# Editing a minibinder against a CinA C-terminal domain-containing protein

The target is a CinA C-terminal domain-containing protein from Mycoplasmatota.

Target sequence: MISKKVFDKCLDKGLTIAFSESMTGGNLSYQMIYNEGASKVLIGSVVAYHTDLKEKPLGVHKQIIDDFSVVSQQVADQMARGIFDLTHASICVSITGNAGPTLDTNTTKKEAFIAILFQEKLYQYHVNFDANDRMKNIEDATTFVYQKIEELL

Starting binder: DDDDDDDDYIRAYAYNFKELGYLYLQMDPDDDYTSEEFAEEFLRVLEEAGAEDLKLVLVDLYSSNPDQDEDFLRDALEEHGLGHINVYLNRRKR

Backbone model:
Amino acid sequence: MISKKVFDKCLDKGLTIAFSESMTGGNLSYQMIYNEGASKVLIGSVVAYHTDLKEKPLGVHKQIIDDFSVVSQQVADQMARGIFDLTHASICVSITGNAGPTLDTNTTKKEAFIAILFQEKLYQYHVNFDANDRMKNIEDATTFVYQKIEELL
Amino acid sequence: DDDDDDDDYIRAYAYNFKELGYLYLQMDPDDDYTSEEFAEEFLRVLEEAGAEDLKLVLVDLYSSNPDQDEDFLRDALEEHGLGHINVYLNRRKR
Repeated sequence: MISKKVFDKCLDKGLTIAFSESMTGGNLSYQMIYNEGASKVLIGSVVAYHTDLKEKPLGVHKQIIDDFSVVSQQVADQMARGIFDLTHASICVSITGNAGPTLDTNTTKKEAFIAILFQEKLYQYHVNFDANDRMKNIEDATTFVYQKIEELL
Repeated sequence: DDDDDDDDYIRAYAYNFKELGYLYLQMDPDDDYTSEEFAEEFLRVLEEAGAEDLKLVLVDLYSSNPDQDEDFLRDALEEHGLGHINVYLNRRKR
């Protein structure tokens, strides 16, 4: 289980975690619930797949979305702040991205932007995906997020 | 005791700063801060980040008086010749 070390460390330290997810579709929180006793650590997740859910309830500023796209570090940063405002979890994590392989409209990049809000600091990450396998890219993004959370604990 | 230990109200975060000149701030001035003190702290954070290299600042602001805080912030930017920085100020509720 890719979440086990993060879960064990959070449980030991009395820390809670919440997610605001886009491209991962709930997979970040799903991996956490595999741990017995997950309710002691996981507050929950907002799956803000459509832009409207980034604006409300996560409070992402519409002008930031218009100026920088929903797939941007600026949006990820505000999504992490938004899930913190809703939950006050010790660790608040956001991801917005495009897993591909679709190239049919406005993007040629398969990438994700991630923010982790922890101890009043915001950590920012950018991941590129080369694979044309949507499910693999989502799984790799999920694994990457858990690795980065673990490194902060 | 009072809130003279005000350093914990402002956090500065930079993403790929060398390429983007982007700074994220969370600012949460309590009711004892004047809008002038808020603007002074904002300027100090920008100076530490290298204000002349900044292109974009995004602020998540928790304020009891956000209209006045924004007015003082905008005036301070102009007075200090920092009008080149694009500042997005997002008002959040506590």

Every structure and binding effect described here is a computational prediction, not a measurement.

## Candidate 1: R74K

Problem: What does R74K, in the binder's second helix, do to binding?

Solution: Predicted affinity falls. Neither Arg74 nor Lys74 makes lasting contact with the target, and both are positively charged, so the interface offers no explanation. The starting design remains the running best.

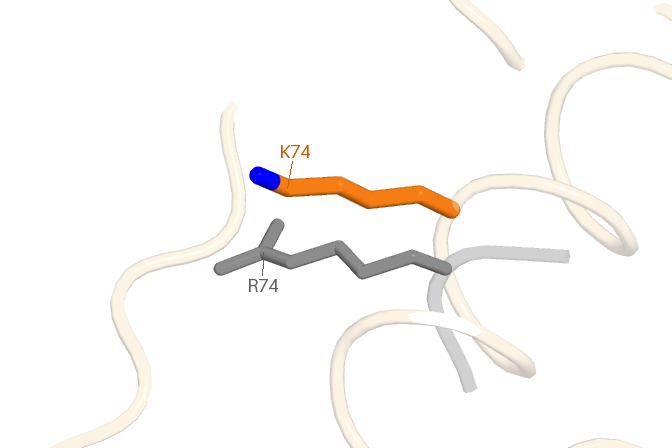
R74K, with no target residue near enough to draw; close-ups show the old side chain gray, the new one orange and target residues blue. Only one of the repeated predictions is pictured each time, with dashes for its possible hydrogen bonds; only those that persist from model to model count as bonds in the text.

## Candidate 2: Y15W

Problem: How does the binder's first strand respond to the larger ring of Y15W?

Solution: The edit is predicted to impair binding severely. Tyr15 only grazes the target's Gln124, while the tryptophan variant cannot be placed reliably. The bulkier ring may not fit, and the edit is dropped.

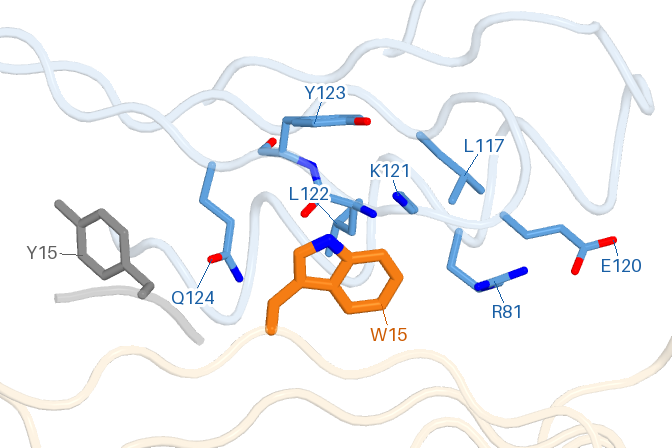
Y15W with target residues including Arg81, Leu122 and Gln124.

## Candidate 3: R92L

Problem: What follows when R92L removes a charge from a loop near the binder's end?

Solution: Predicted affinity is about level, and Arg92 stays. Arginine forms a salt bridge with the target's Asp85 and hydrogen bonds to the backbone of its Leu58, Gly59 and Gln78. Leucine retains only the packing against the target's Gly59 and Arg81.

Elsewhere, the binder's Gln26 and Tyr62 stop packing against Arg81, but its Asp60 forms a salt bridge with that arginine and its Tyr88 meets the target's His61. These new contacts may offset the losses.

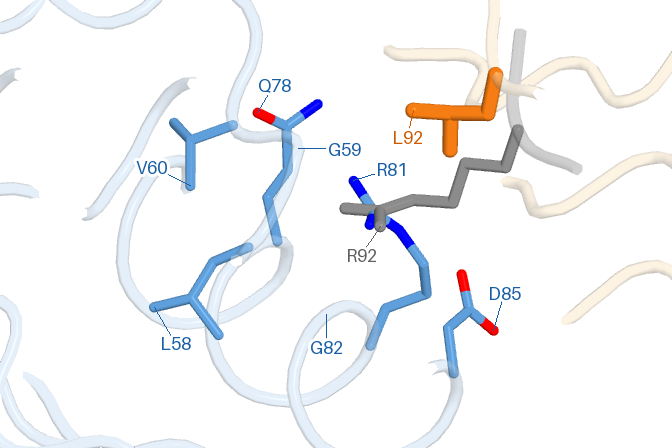
R92L with the target's Gly59, Arg81 and Asp85.

## Candidate 4: N90T

Problem: How does N90T, exchanging small polar residues in the binder's fourth strand, fare?

Solution: It outperforms the running best in silico and replaces it. Both residues rest against the target's His61, but Asn90 hydrogen-bonds to the backbone of the target's Gly59, whereas Thr90 bonds to its Gln78. Threonine also favors strands, which may help.

The binder's Tyr15 and Phe17 now pack against the target's Leu122, and its Tyr24 against Gln78. In exchange, binder Asp60 and Tyr62 stop packing against Arg81, and Arg92 loses its hydrogen bond to Gly59.

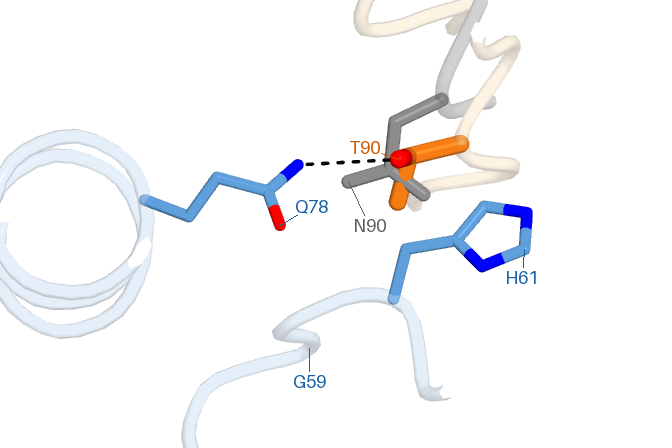
N90T with the target's Gly59, His61 and Gln78.

## Candidate 5: L89F

Problem: What happens when L89F puts an aromatic ring next door in the same strand?

Solution: Predicted affinity drops sharply, so Leu89 stays. Its backbone hydrogen-bonds to the target's His61, while the phenylalanine variant has no dependable binding position. Phenylalanine has the same backbone atoms, so its bulk may disturb how the strand sits.

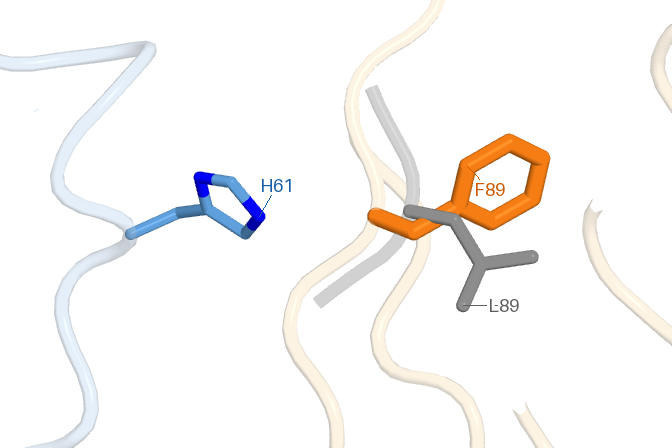
L89F with the target's His61.

## Candidate 6: Y24N

Problem: What comes of Y24N, which puts a short amide in the binder's second strand?

Solution: The result is a large predicted loss, and the edit is discarded. Tyr24 lies against the target's Asp77, Gln78 and Leu122, spanning a helix and a strand. Asparagine is probably too small to cover that surface, and the modelled complex becomes uncertain.

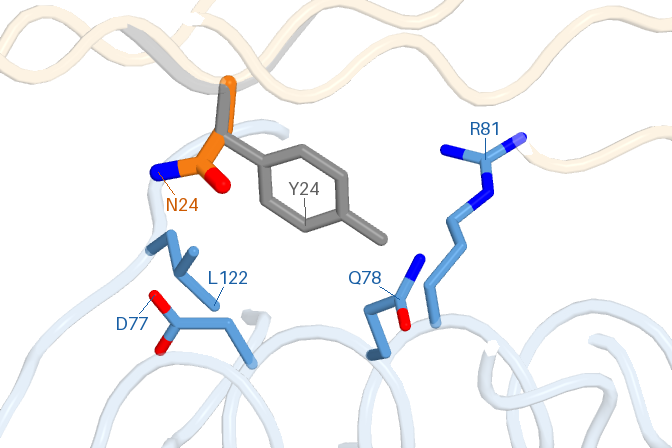
Y24N with the target's Asp77, Gln78, Arg81 and Leu122.

## Candidate 7: Y15L

Problem: How does a smaller, aliphatic residue do in the first strand, with Y15L?

Solution: It underperforms badly in silico. In the running best, Tyr15 nestles against the target's Leu117, Lys121 and Leu122; with leucine, no trustworthy arrangement emerges. Together with Y15W, this suggests that tyrosine's shape or hydroxyl matters beyond hydrophobicity, and Tyr15 is kept.

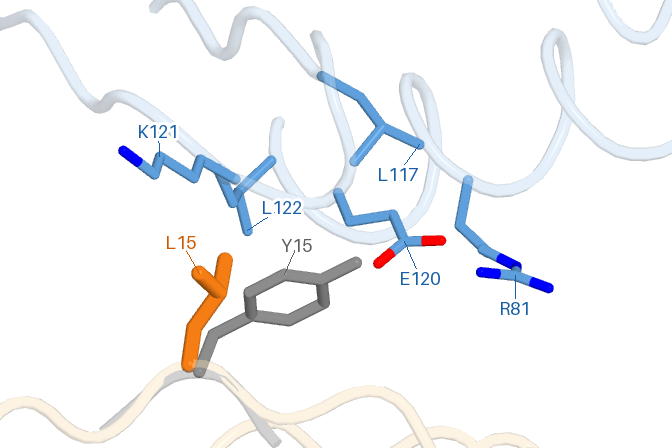
Y15L with the target's Leu117, Lys121 and Leu122.

## Candidate 8: Y13V

Problem: What does Y13V, removing another ring from that strand, do?

Solution: Predicted affinity rises, making N90T/Y13V the running best. Tyr13 just brushes the target's Glu120. Val13 has no persistent target contact, but the binder's Tyr15 now packs against Glu120. A compact, strand-favoring valine may let its neighbor settle against that target loop.

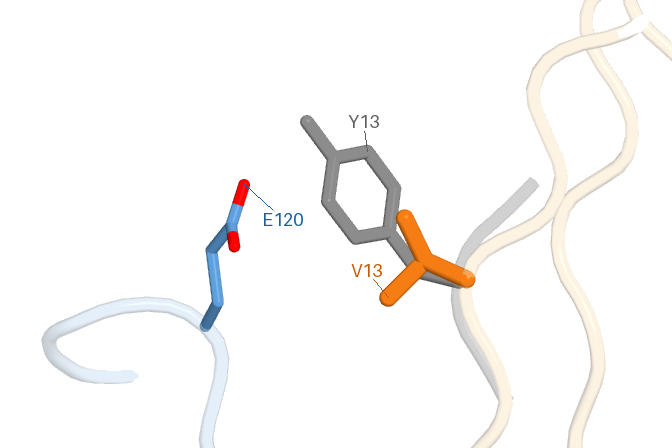
Y13V with the target's Glu120.

## Candidate 9: D4R

Problem: What is the effect of D4R, a charge reversal in the binder's acidic opening loop?

Solution: Predicted affinity is essentially unchanged, and the edit is not carried forward. Neither residue engages the target steadily. The binder's Tyr15 gains a hydrogen bond to the backbone of target Glu120, and its Tyr22 one to Gln124. Meanwhile, binder Tyr24 and Leu56 lose their packing against Gln78 and Gln74, respectively, so the shifts may cancel.

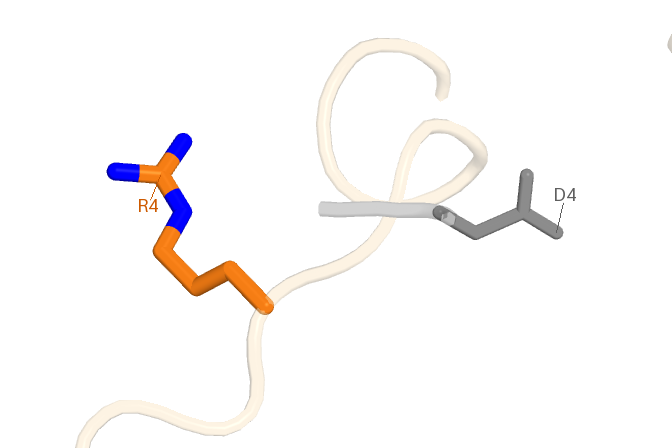
D4R, with no target residue near enough to draw.

## Candidate 10: Y24N

Problem: How does Y24N behave in the second strand now that Val13 is present?

Solution: Predicted affinity again decreases steeply. Tyr24 still covers the target's Asp77, Gln78 and Leu122, and the asparagine variant again finds no convincing placement. The ring appears just as necessary in this background and is retained.

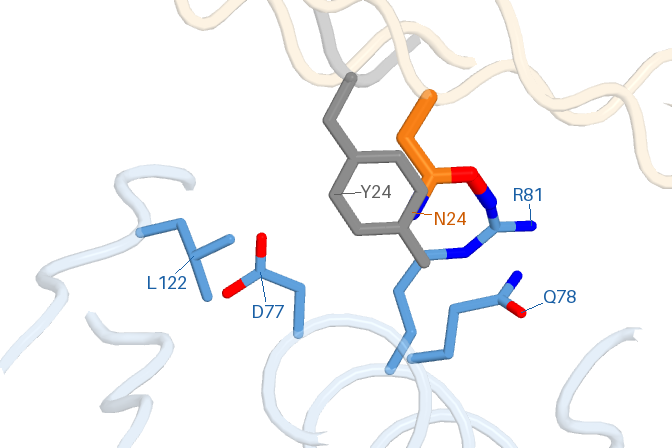
Y24N with the target's Asp77, Gln78, Arg81 and Leu122.

## Candidate 11: D3Y

Problem: What happens when D3Y brings an aromatic residue into the opening loop?

Solution: It is predicted to impair binding greatly, so Asp3 stays. Neither residue holds a target contact. The binder's Thr90 gains packing against the target's Ile64, but Phe17 leaves Leu122, Tyr24 leaves Gln78, and Leu89 loses its backbone bond to His61. Those losses may account for the result, though how this edit causes them is unclear.

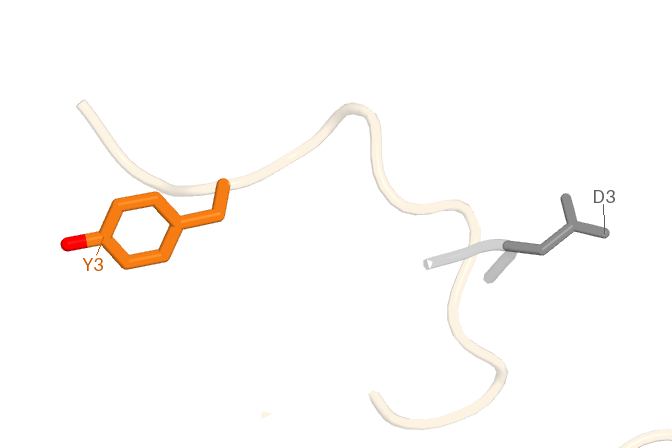
D3Y, with no target residue near enough to draw.

## Candidate 12: F17Y

Problem: How much difference does the added hydroxyl of F17Y make in the binder's first strand?

Solution: It brings a heavy predicted loss and is set aside. Phe17 sits against the target's Leu122 and Gln124, whereas the tyrosine variant's position is unresolved. The hydroxyl may crowd the site or be buried without a hydrogen-bond partner.

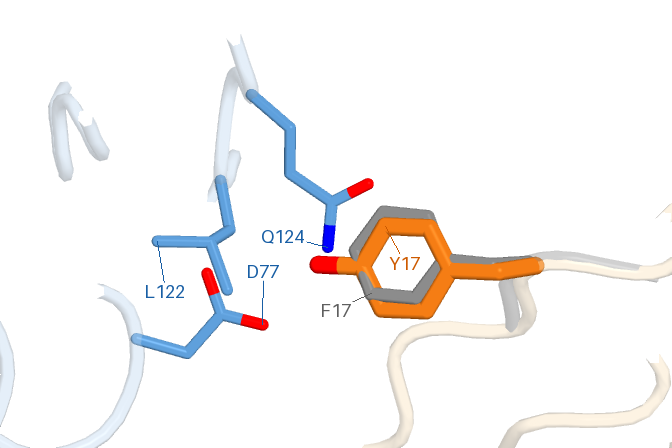
F17Y with the target's Asp77, Leu122 and Gln124.

## Candidate 13: Y24L

Problem: What does Y24L, placing a nonpolar chain in the second strand, do?

Solution: Predicted affinity falls a long way, and Tyr24 remains. Its packing against the target's Asp77, Gln78 and Leu122 gives way to an unreliable model. Since polar asparagine and nonpolar leucine both lose, the broad, flat ring is probably what suits this surface.

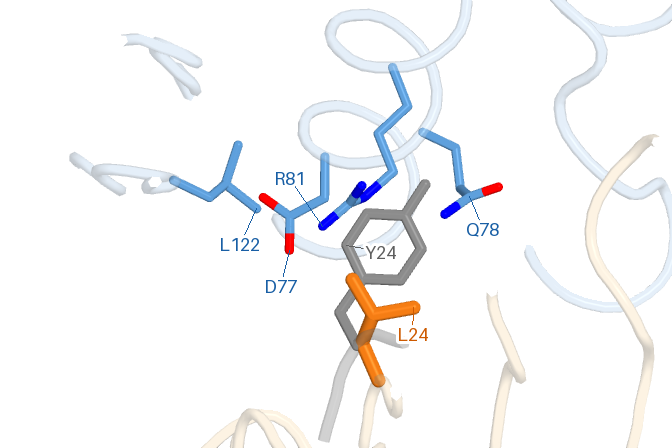
Y24L with the target's Asp77, Gln78, Arg81 and Leu122.

## Candidate 14: D60S

Problem: How does D60S, a shorter, neutral residue in the binder's third strand, compare?

Solution: It strongly underperforms in silico and is not kept. Asp60 hydrogen-bonds to the target's Gln78, while Ser60 merely skims its Arg81. The binder's Phe17 also loses its packing against Leu122, and Tyr24 against Gln78. Serine probably lacks the reach for that bond, and it gives up a negative charge beside the target's arginine.

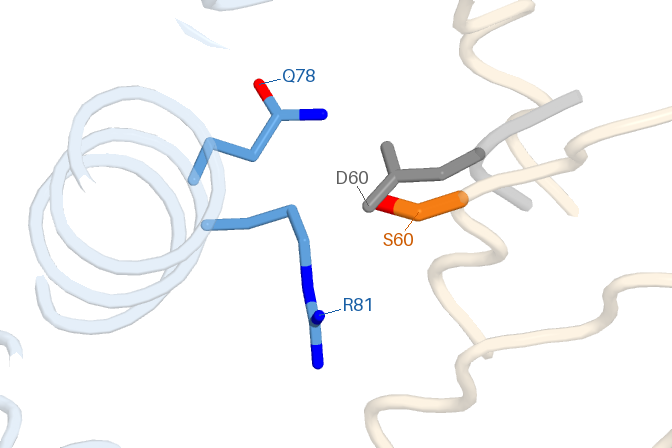
D60S with the target's Gln78 and Arg81.

## Candidate 15: T90I

Problem: What follows from T90I, another beta-branched residue in the fourth strand?

Solution: Predicted affinity decreases markedly, so Thr90 stays. Threonine touches the target's His61 and hydrogen-bonds to its Gln78; the isoleucine variant cannot be positioned with confidence. Isoleucine is larger and has no hydroxyl, suggesting that strand preference alone is not enough here.

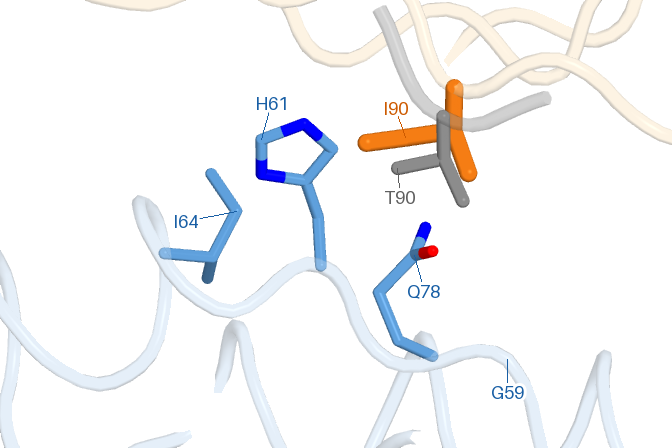
T90I with the target's Gly59, His61, Ile64 and Gln78.

## Candidate 16: L89K

Problem: What does L89K, adding a long, charged side chain to that strand, do?

Solution: This is a large predicted loss, and Leu89 is retained. Leucine's backbone bonds to the target's His61, but the lysine variant has no well-defined placement. As with phenylalanine, the contact alone does not explain the result; leucine may help hold the strand in shape.

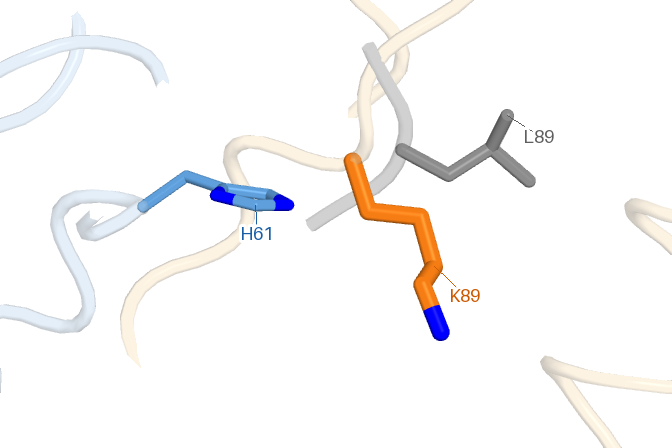
L89K with the target's His61.

## Candidate 17: L20Y

Problem: How does L20Y, in the loop between the binder's first two strands, fare?

Solution: Predicted affinity falls, and the running best stands. Leu20 lightly touches the target's Gln124, and Tyr20 makes no stable contact. The ring adds nothing at the interface, though losing so faint a contact hardly explains the result.

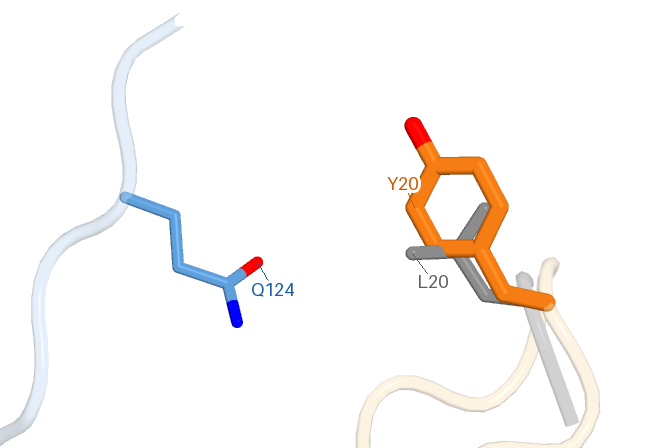
L20Y with the target's Gln124.

## What the predictions favor

The overall best design is N90T/Y13V, with a large predicted gain over the start and a confidently modelled interface.

Final binder: DDDDDDDDYIRAVAYNFKELGYLYLQMDPDDDYTSEEFAEEFLRVLEEAGAEDLKLVLVDLYSSNPDQDEDFLRDALEEHGLGHINVYLTRRKR

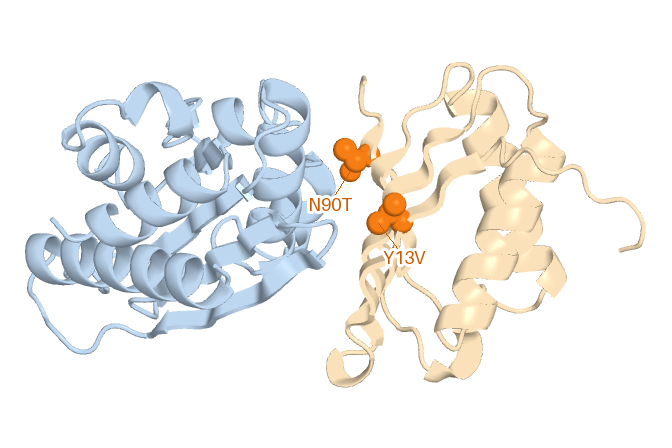
The final complex, with the target pale blue, the binder pale orange and side chains that differ from the start as orange spheres.

The predictions favor a binder sheet that presents aromatic rings to the target's strands and helices. Binder Tyr15 lies against the target's Glu120, Lys121 and Leu122 and hydrogen-bonds to Arg81. Phe17 covers Leu122 and Gln124, and Tyr24 spans Asp77, Gln78 and Leu122. Every replacement tried at these binder positions brings a large predicted loss.

Near the target's Gln78, the favored binder residues are compact hydrogen-bonding partners, Asp60 and Thr90. Binder position 89, whose backbone bonds to the target's His61, favors leucine, and position 13 favors valine over tyrosine.

Other contacts go untested by edits. Binder Leu56, Leu58 and Tyr88 cover the target's nonpolar Ile64 and Phe68, while binder Tyr22, Gln26, Tyr62 and Tyr88 hydrogen-bond to the target's Asp77, Arg81, Asp85 and Asp67, respectively. Binder Arg92 makes a salt bridge with Asp85, yet leucine does about as well there in silico.

The predictions argue against altering the rings at binder positions 15, 17 and 24, shortening Asp60, making position 90 nonpolar, or putting a ring or charge at 89. Even residues without steady target contact need care, since edits at positions 3 and 74 lower predicted affinity.